Mutating an antibody Fv against a Can f 2-like allergen

The target was the minor allergen Can f 2-like from Leporidae, possibly a single domain of it: MRVLLLTVGLALLCHRLQAQGQQASALSGSWYTGAQASNNSAFLRPGGPFRVYVDTLDIIDGNMHAVLLLREDGQCKRVSVTAFKTDVEGEFLLDFRGHSKLYVVEAEPDSFLVLYKINQYEGQTSVLAELLVREPVTQDRILARFGSICEELGLSREQILLLDHKDRCQELRTGTPETGN

The starting Fv, with its heavy chain (HC) and light chain (LC) each numbered sequentially: VH: DVQLQESGPSLVKPSQTLSLTCSVTGDSFFLSRSSWIRKFPGNRLEYMGYVYVPDIIYYNPSLKSRISITRDTSKNQYYLDLNSVTTEDTATYYCANNYLEYWGQGTLVTVSA VL: DIVLTQSPATLSVTPGNSVSLSCRASQSVYADLHWYQQKSHESPRLLIKAASILQSGIPSRFSGSGSGTDFTLSINSVETEDFGMYFCQQSYSKPKTFGGGTKLEIK

Predicted structure:
């Protein structure tokens, strides 16, 4: 009886932990930044502090490890950052160009991921929504979905900047060549 | 998995406030959003509103002066208050998560004298 | 508000036959259209997300198609467990709205 109860308890715990890891790990891998939106549009201009592009995302021990690409002083650079999980469900802390609370809003792991950031930078508080996509070109349905999410978050569709055919530091990408980028 | 459960009174008198609690269990990697939906007699569904974890709140304009949705993150609970109820507010009330994937069992609330 | 019109209101079918349920939006919702099943005394269950994405645990006899304003839920070889109410719901524009439902019942 005691051995059976312990064995069943361990099996249930293992199954629960495995299910959590599978869901989060499905977001790992290569991404493109398909669109951005912010209540501070100046920060999204070329060379702006939040005009950054995701290359890869890895979920390790519940934390989000990202390789970011950005153009600074005319040159593309690669920056590694970590967003650390907090005790609040769905919330992460990121220290990159200020301090951010980061939220994973919605995803189709094989298609898109939407992130929402509340950032404090140089005495200003700004919000930023980012659409990450698996393919270099964003499907119309996914862009429309991003617009709807932005409105739910208090942003407008007019604040959306589509990045599909703009500079995204593509020359530095480490992703797979499976796409016709 | 996420589980949701509604709780509160099943009978409310007209002009009073209907108050319901949604208790959420389970872990979420995603931003927490709780939605309230009600189903009237005759199978009509109405989306009432939502709250995100970083206090972004939406109320259906049809309810805007009467509805309040709040949360307690430490208890993982969400609260619906609907003021000045009438018999027209008799419905089954549901809470649901992001994407409306997981719904509570629903609680029938009857408004009558 | 975006109005979703479901047809038919009631569909009587013999188990084993296939059916299609229609949902039409008053303006384009792109692919932000979702399908729910609600059986007697149960809560709604998400079947299809984003017009065509079959949810985990939902039998493969269910499928969704359409975009823009015209959407279809198809059930191949209806089983006795499939009888109940079916609702479409749009999440493109606030307020989110539901269709009036289609009742699937045994013939």
């Amino acid at each position: 009886m005691r051995v059976l109860l312990l064995t069943v308890g361990l099996a249930l715990l293992c199954h629960r932990l495995q299910a959590q890891g599978q869901q989060a790990s499905a977001l790992s891998g290569s991404w493109y930044t398909g669109a951005q939106a912010s209540n501070n549009s100046a920060f999204l201009r070329p060379g702006g502090p939040f005009r950054v592009y995701v290359d890869t995302l890895d979920i390790i021990d519940g934390n989000m490890h990202a390789v970011l690409l950005l153009r600074e002083d005319g040159q593309c650079k690669r920056v590694s950052v970590t967003a650390f999980k907090t005790d609040v469900e769905g919330e992460f802390l990121l220290d990159f160009r200020g301090h951010s609370k980061l939220y994973v809003v919605e995803a189709e792991p094989d298609s898109f991921l939407v992130l929402y950031k509340i950032n404090q930078y140089e005495g200003q508080t700004s919000v930023l929504a980012e659409l990450l996509v698996r393919e270099p070109v964003t499907q119309d349905r996914i862009l429309a979905r991003f617009g709807s999410i932005c409105e739910e978050l208090g942003l407008s569709r007019e604040q959306i900047l589509l990045l599909d055919h703009k500079d995204r530091c593509q020359e530095l990408r480490t992703g797979t060549p499976e796409t016709g980028n | 998995d996420v589980q949701l459960q509604e709780s509160g009174p099943s009978l409310v008198k007209p002009s009073q406030t209907l108050s319901l609690t949604c208790s959420v269990t389970g872990d979420s990697f995603f931003l927490s959003r709780s939605s309230w939906i009600r189903k009237f007699p005759g199978n009509r569904l109405e989306y009432m509103g939502y709250v995100y974890v970083p206090d972004i709140i939406y109320y259906n304009p049809s309810l805007k002066s009467r509805i309040s949705i709040t949360r307690d993150t430490s208890k993982n609970q969400y609260y619906l208050d609907l003021n000045s109820v009438t018999t027209e507010d008799t419905a089954t009330y549901y809470c649901a998560n992001n994407y409306l994937e997981y719904w509570g069992q629903g609680t029938l609330v009857t408004v009558s004298a | 508000d975006i109005v979703l019109t479901q047809s038919p209101a009631t569909l009587s079918v013999t188990p084993g036959n296939s059916v299609s349920l229609s949902c039409r939006a008053s303006q384009s919702v792109y692919a932000d259209l979702h399908w729910y099943q609600q059986k007697s005394h149960e809560s709604p269950r998400l079947l299809i997300k984003a017009a065509s994405i079959l949810q985990s645990g939902i039998p493969s006899r269910f499928s969704g198609s359409g975009s823009g304003t015209d959407f279809t839920l198809s059930i191949n070889s209806v089983e006795t467990e499939d009888f109940g109410m079916y609702f479409c719901q749009q999440s493109y524009s606030k307020p989110k709205t539901f269709g009036g439902g289609t009742k699937l019942e045994i013939k």

All structures and mutational effects described here came from computation, and none was measured by experiment.

LC Y30F, in CDR-L1, ranked level with the starting design, which remained the reference. Both rings packed against the target's A144, and the variant added packing of LC Y92 on A144 and LC K94 on E151 (residues without a chain label belong to the target). Alanine offers only a methyl group to a neighbouring side chain, so the tyrosine hydroxyl probably had little to do here.

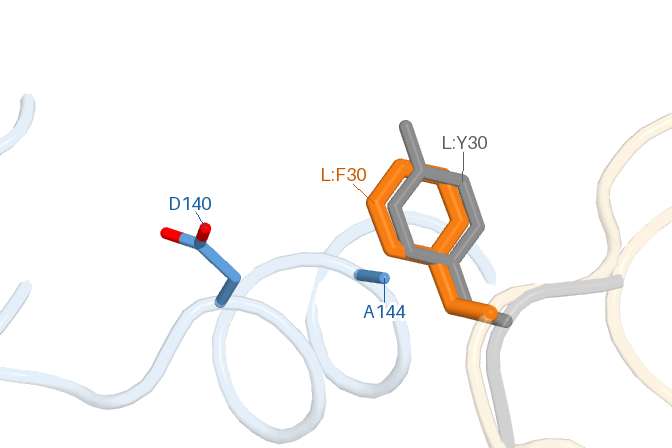
LC Y30F near target D140 and A144, with the old side chain in gray, the new one in orange and target residues in blue. Only one of the repeated predictions is pictured each time, with dashes for its possible hydrogen bonds; the text follows the consensus of the predictions, so the two can differ.

LC Y92F, in CDR-L3, also left the ranking essentially unchanged. Like tyrosine, phenylalanine packed on R157 and hydrogen-bonded through its backbone to S148 and R157. Backbone bonds need no particular side chain, and either ring can lie against an arginine, so this hydroxyl too appeared dispensable. LC D32 lost its hydrogen bond to S148 at no evident cost.

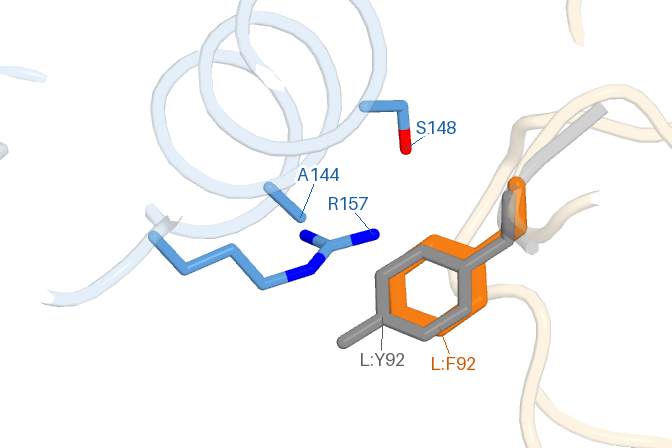
LC Y92F with target A144, S148 and R157.

LC D32E increased predicted affinity and became the reference. The CDR-L1 aspartate had packed on R145, formed a salt bridge with it and hydrogen-bonded to S148. Glutamate kept all of this and also packed on A144. Nearby, the backbone of LC S91 switched its hydrogen bond from R145 to S148, while that of LC Y92 released S148. The extra methylene plausibly let the acid cover more of this target helix without giving up its charge pairing.

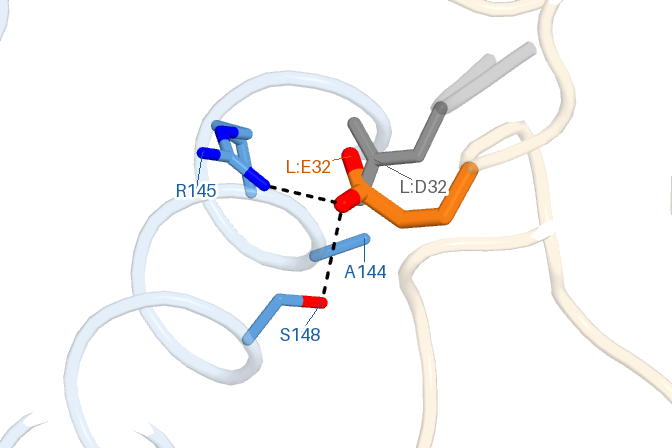
LC D32E with target A144, R145 and S148.

HC Y99P/LC A31T scored above the reference and replaced it. In CDR-H3, HC Y99 had hydrogen-bonded to E106 and packed on E106 and R145, whereas proline only grazed them. In CDR-L1, alanine had been at the fringe of R141, and threonine lightly brushed both R141 and A144. The gains lay elsewhere: LC E32 packed on S148, and the backbones of HC S28 and LC K94 hydrogen-bonded to E89 and E151, respectively. Contacts at the mutated sites did not explain the improvement. The Fv may have settled differently against the target, but neither mutation could be credited alone.

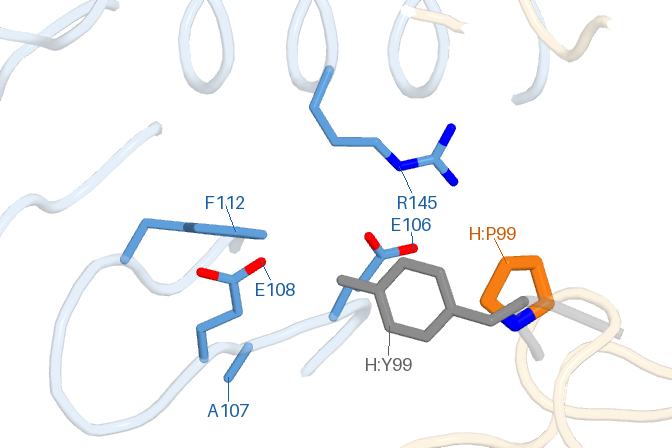
HC Y99P with target E106, A107, E108, F112 and R145.

LC Y92I/K96N ranked far worse than this reference. Isoleucine kept the backbone bond to R157 and added one to S148, but packed on A144 instead of R157. LC K96, also in CDR-L3, had packed on E152 and formed a salt bridge with it, which the shorter, neutral asparagine could scarcely reach. LC Y30 gained packing on A144, while HC D27 lost its contacts with R16 and HC F29 its backbone bond to Q23. Losing the charge pair, the ring against R157 or both probably caused the drop.

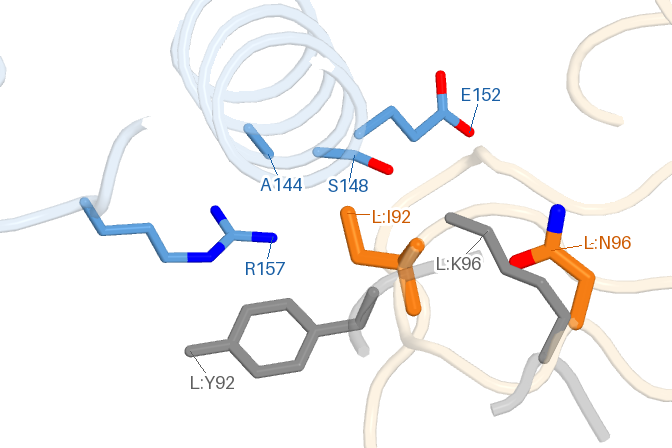
LC Y92I/K96N with target A144, S148, E152 and R157.

With LC S93N, predicted affinity stayed about the same. This CDR-L3 serine had made only marginal contact with E151. Asparagine hydrogen-bonded to R157, and LC K96 gained a salt bridge to E151. However, HC D27 lost its salt bridge to R16, HC S28 its bond to E89 and HC V53 its packing on Y116. These changes may have cancelled, a reminder to check the whole interface before valuing a new bond.

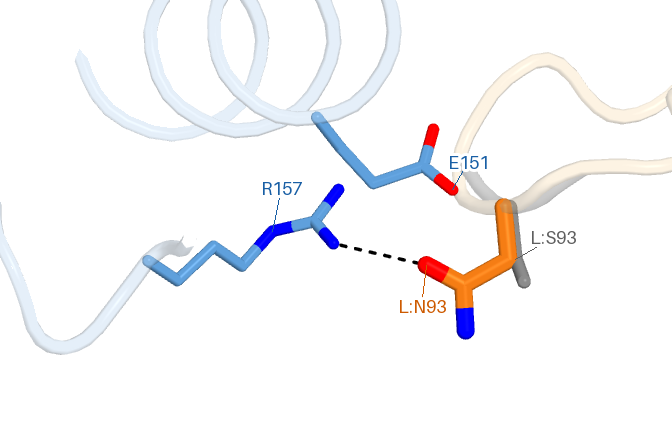
LC S93N with target E151 and R157.

HC Y50Q/LC T31V decreased predicted affinity. HC Y50, in CDR-H2, had packed on E152 and hydrogen-bonded to its backbone, but glutamine hardly met that residue. Valine at LC 31 packed on R141 more fully than threonine had. Meanwhile, LC K94 lost its backbone bond and packing with E151, and LC K96 its packing on E152. A looser hold on these glutamates was the likeliest explanation, although the mutations were not tested separately.

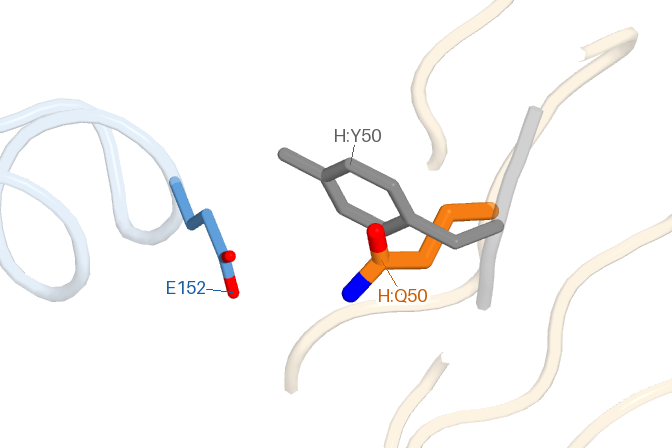
HC Y50Q with target E152.

HC Y52I, also in CDR-H2, ranked alongside the reference. Tyrosine had packed on V105, E152 and L153, and isoleucine kept the hydrophobic partners V105 and L153. HC R33 picked up packing on E152, while HC F29 lost it on V104. An aliphatic side chain apparently served this partly nonpolar patch as well as a ring did.

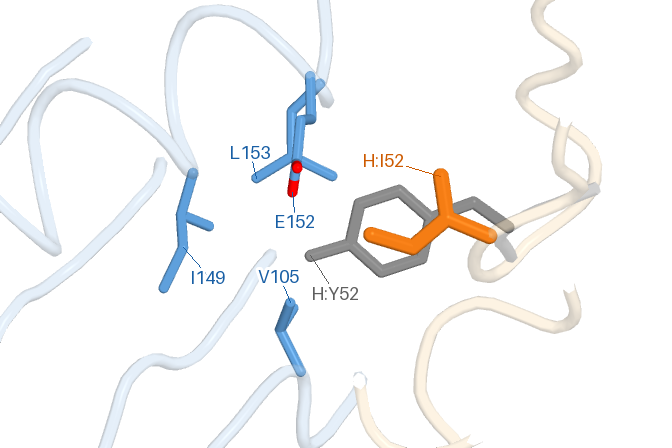
HC Y52I with target V105, I149, E152 and L153.

HC D27P, in CDR-H1, scored neither above nor below the reference. Aspartate had packed on R16 and formed a salt bridge with it, but also sat near the like charge of E89. Proline gave up R16 and only skimmed E89, so attraction and repulsion may have vanished together. Packing shifted too, with gains on V105 and I118 and losses on E152 and Y116.

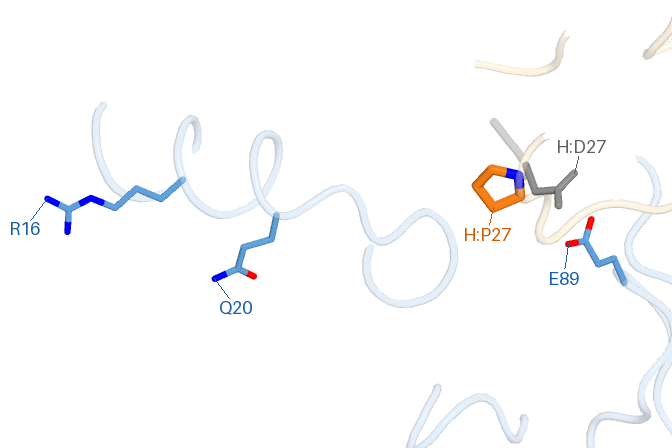
HC D27P with target R16, Q20 and E89.

HC P99F/LC I53M made no clear difference to the ranking. Phenylalanine packed on R145, which proline had hardly contacted, and methionine in CDR-L2 packed on R141 as isoleucine had. HC R33 lost its salt bridge to E106, HC V53 left Y116, and HC P54 gained I118. The lost salt bridge may have offset whatever the ring contributed.

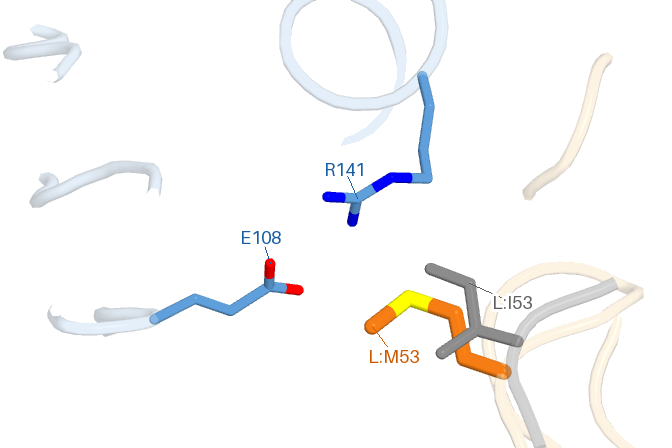
LC I53M with target E108 and R141.

HC Y52H/LC I53M likewise tied with the reference. Histidine packed on E152 and hydrogen-bonded to it, but gave up V105 and L153. Methionine again lay against R141, with the same loss on Y116 and gain on I118. A polar contact seemed able to stand in for hydrophobic packing at HC 52.

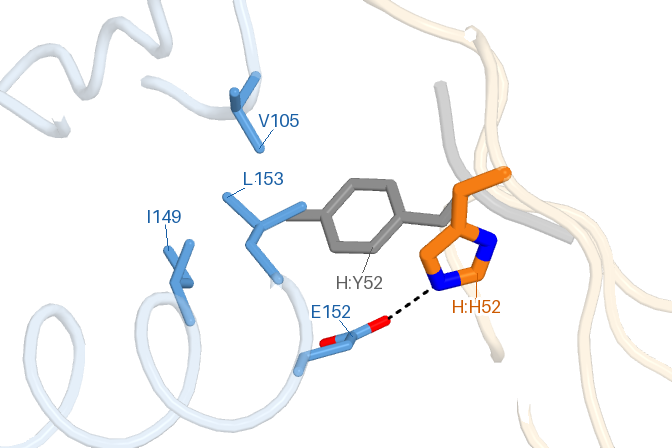
HC Y52H with target V105, I149, E152 and L153.

For HC D27Q/Y52W, predicted affinity held steady. Glutamine, like proline, dropped the contacts with R16 and removed the negative charge beside E89. Tryptophan packed on the same residues as tyrosine, so its larger ring found no new partner. HC Y50 lost its packing on E152, and LC K94 its hydrogen bond to the E151 backbone.

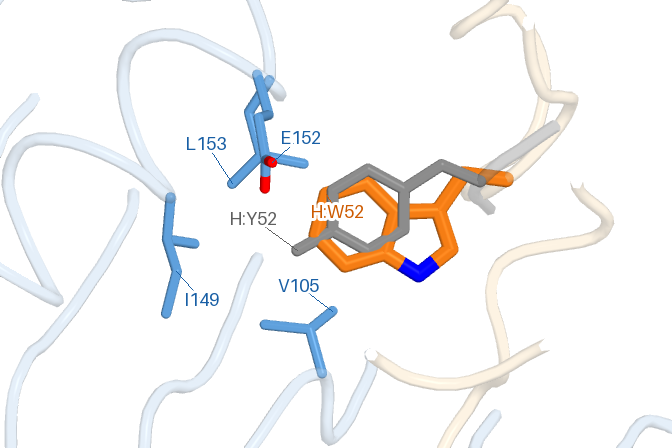
HC Y52W with target V105, I149, E152 and L153.

LC S91T, in CDR-L3, ranked about equal to the reference. Both residues hydrogen-bonded to S148 through their backbone, which probably explained why an added methyl group mattered so little.

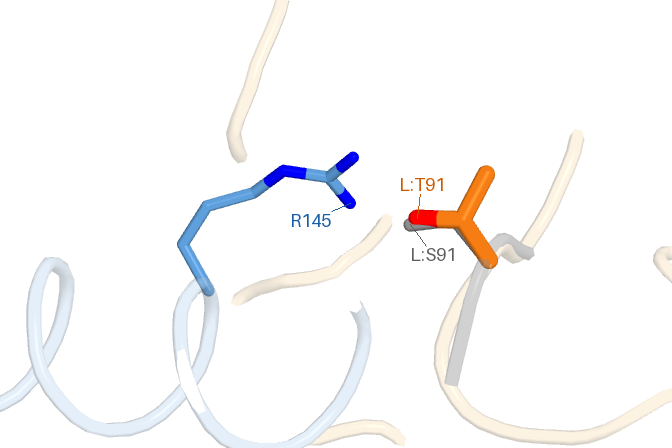
LC S91T with target R145.

HC Y52P scored on a par with the reference. Proline packed on E152 and L153 but not V105. HC V53 gained packing on L153, while HC Y50 lost its hydrogen bond to the E152 backbone. That bond therefore seemed not to be essential by itself.

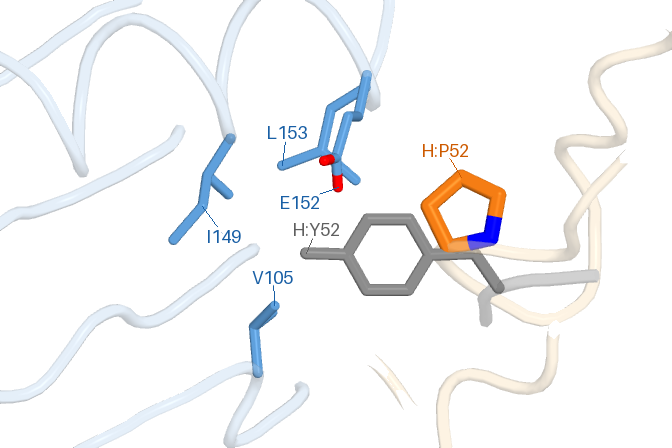
HC Y52P with target V105, I149, E152 and L153.

HC Y52F/LC K96R brought no appreciable change in predicted affinity. Phenylalanine reproduced the tyrosine's packing. Arginine kept the lysine's packing and salt bridge with E152 and also paired with E151. The result was consistent with a positive charge suiting LC 96, though the added salt bridge gave no visible benefit.

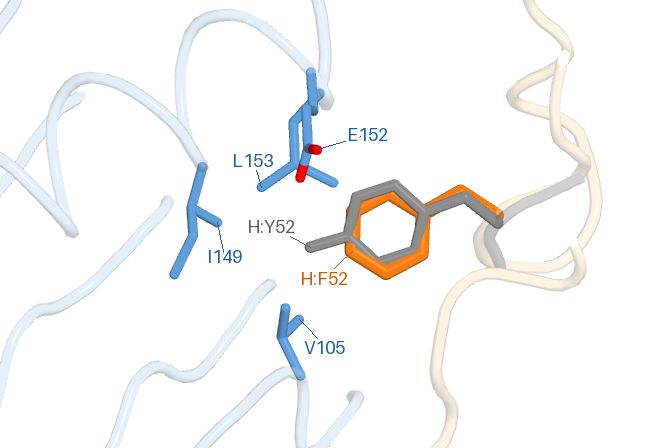
HC Y52F with target V105, I149, E152 and L153.

The best design overall carried HC Y99P and LC A31T/D32E, and it ranked far better than the start, with a confidently predicted interface: VH: DVQLQESGPSLVKPSQTLSLTCSVTGDSFFLSRSSWIRKFPGNRLEYMGYVYVPDIIYYNPSLKSRISITRDTSKNQYYLDLNSVTTEDTATYYCANNPLEYWGQGTLVTVSA VL: DIVLTQSPATLSVTPGNSVSLSCRASQSVYTELHWYQQKSHESPRLLIKAASILQSGIPSRFSGSGSGTDFTLSINSVETEDFGMYFCQQSYSKPKTFGGGTKLEIK

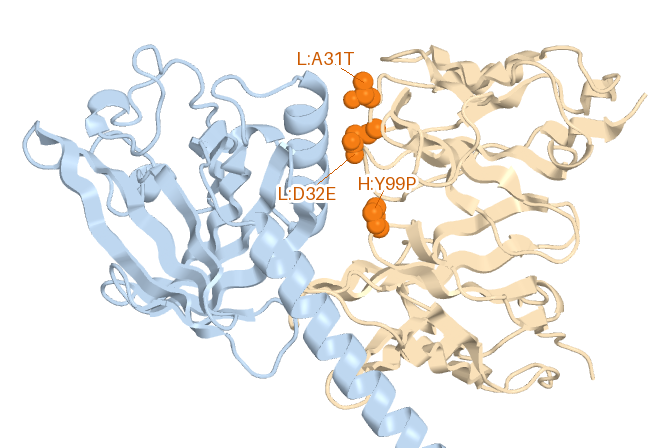
The final complex, with the target in pale blue, the Fv in pale orange and side chains that differ from the start as orange spheres.

The predictions favored a binder that matched the charges along the target helix containing R145 and E152. They preferred glutamate to aspartate at LC 32, facing R145 and S148. They also supported lysine or arginine at LC 96 and tyrosine at HC 50 against E152, and an aromatic ring at LC 92 against R157, though the evidence for needing these came from paired mutations. Proline at HC 99 and threonine at LC 31 were favored as a pair.

The rest of the modelled interface was never mutated. HC F29, F30 and L31 laid hydrophobic side chains over the Y103 to A107 strand and nearby A24, L27 and F92, while HC V53, P54 and I56 covered Y103, Y116 and L153. HC R33 paired with E106 and E152, LC K49 paired with E108, and LC K94 held E151.

HC 52 accepted varied side chains, and the substitutions tried at HC 27 and LC 30, 53, 91 and 93 brought no net change. The predictions argued against combinations that pulled side chains away from E152, above all the one that removed both the positive charge at LC 96 and the ring at LC 92.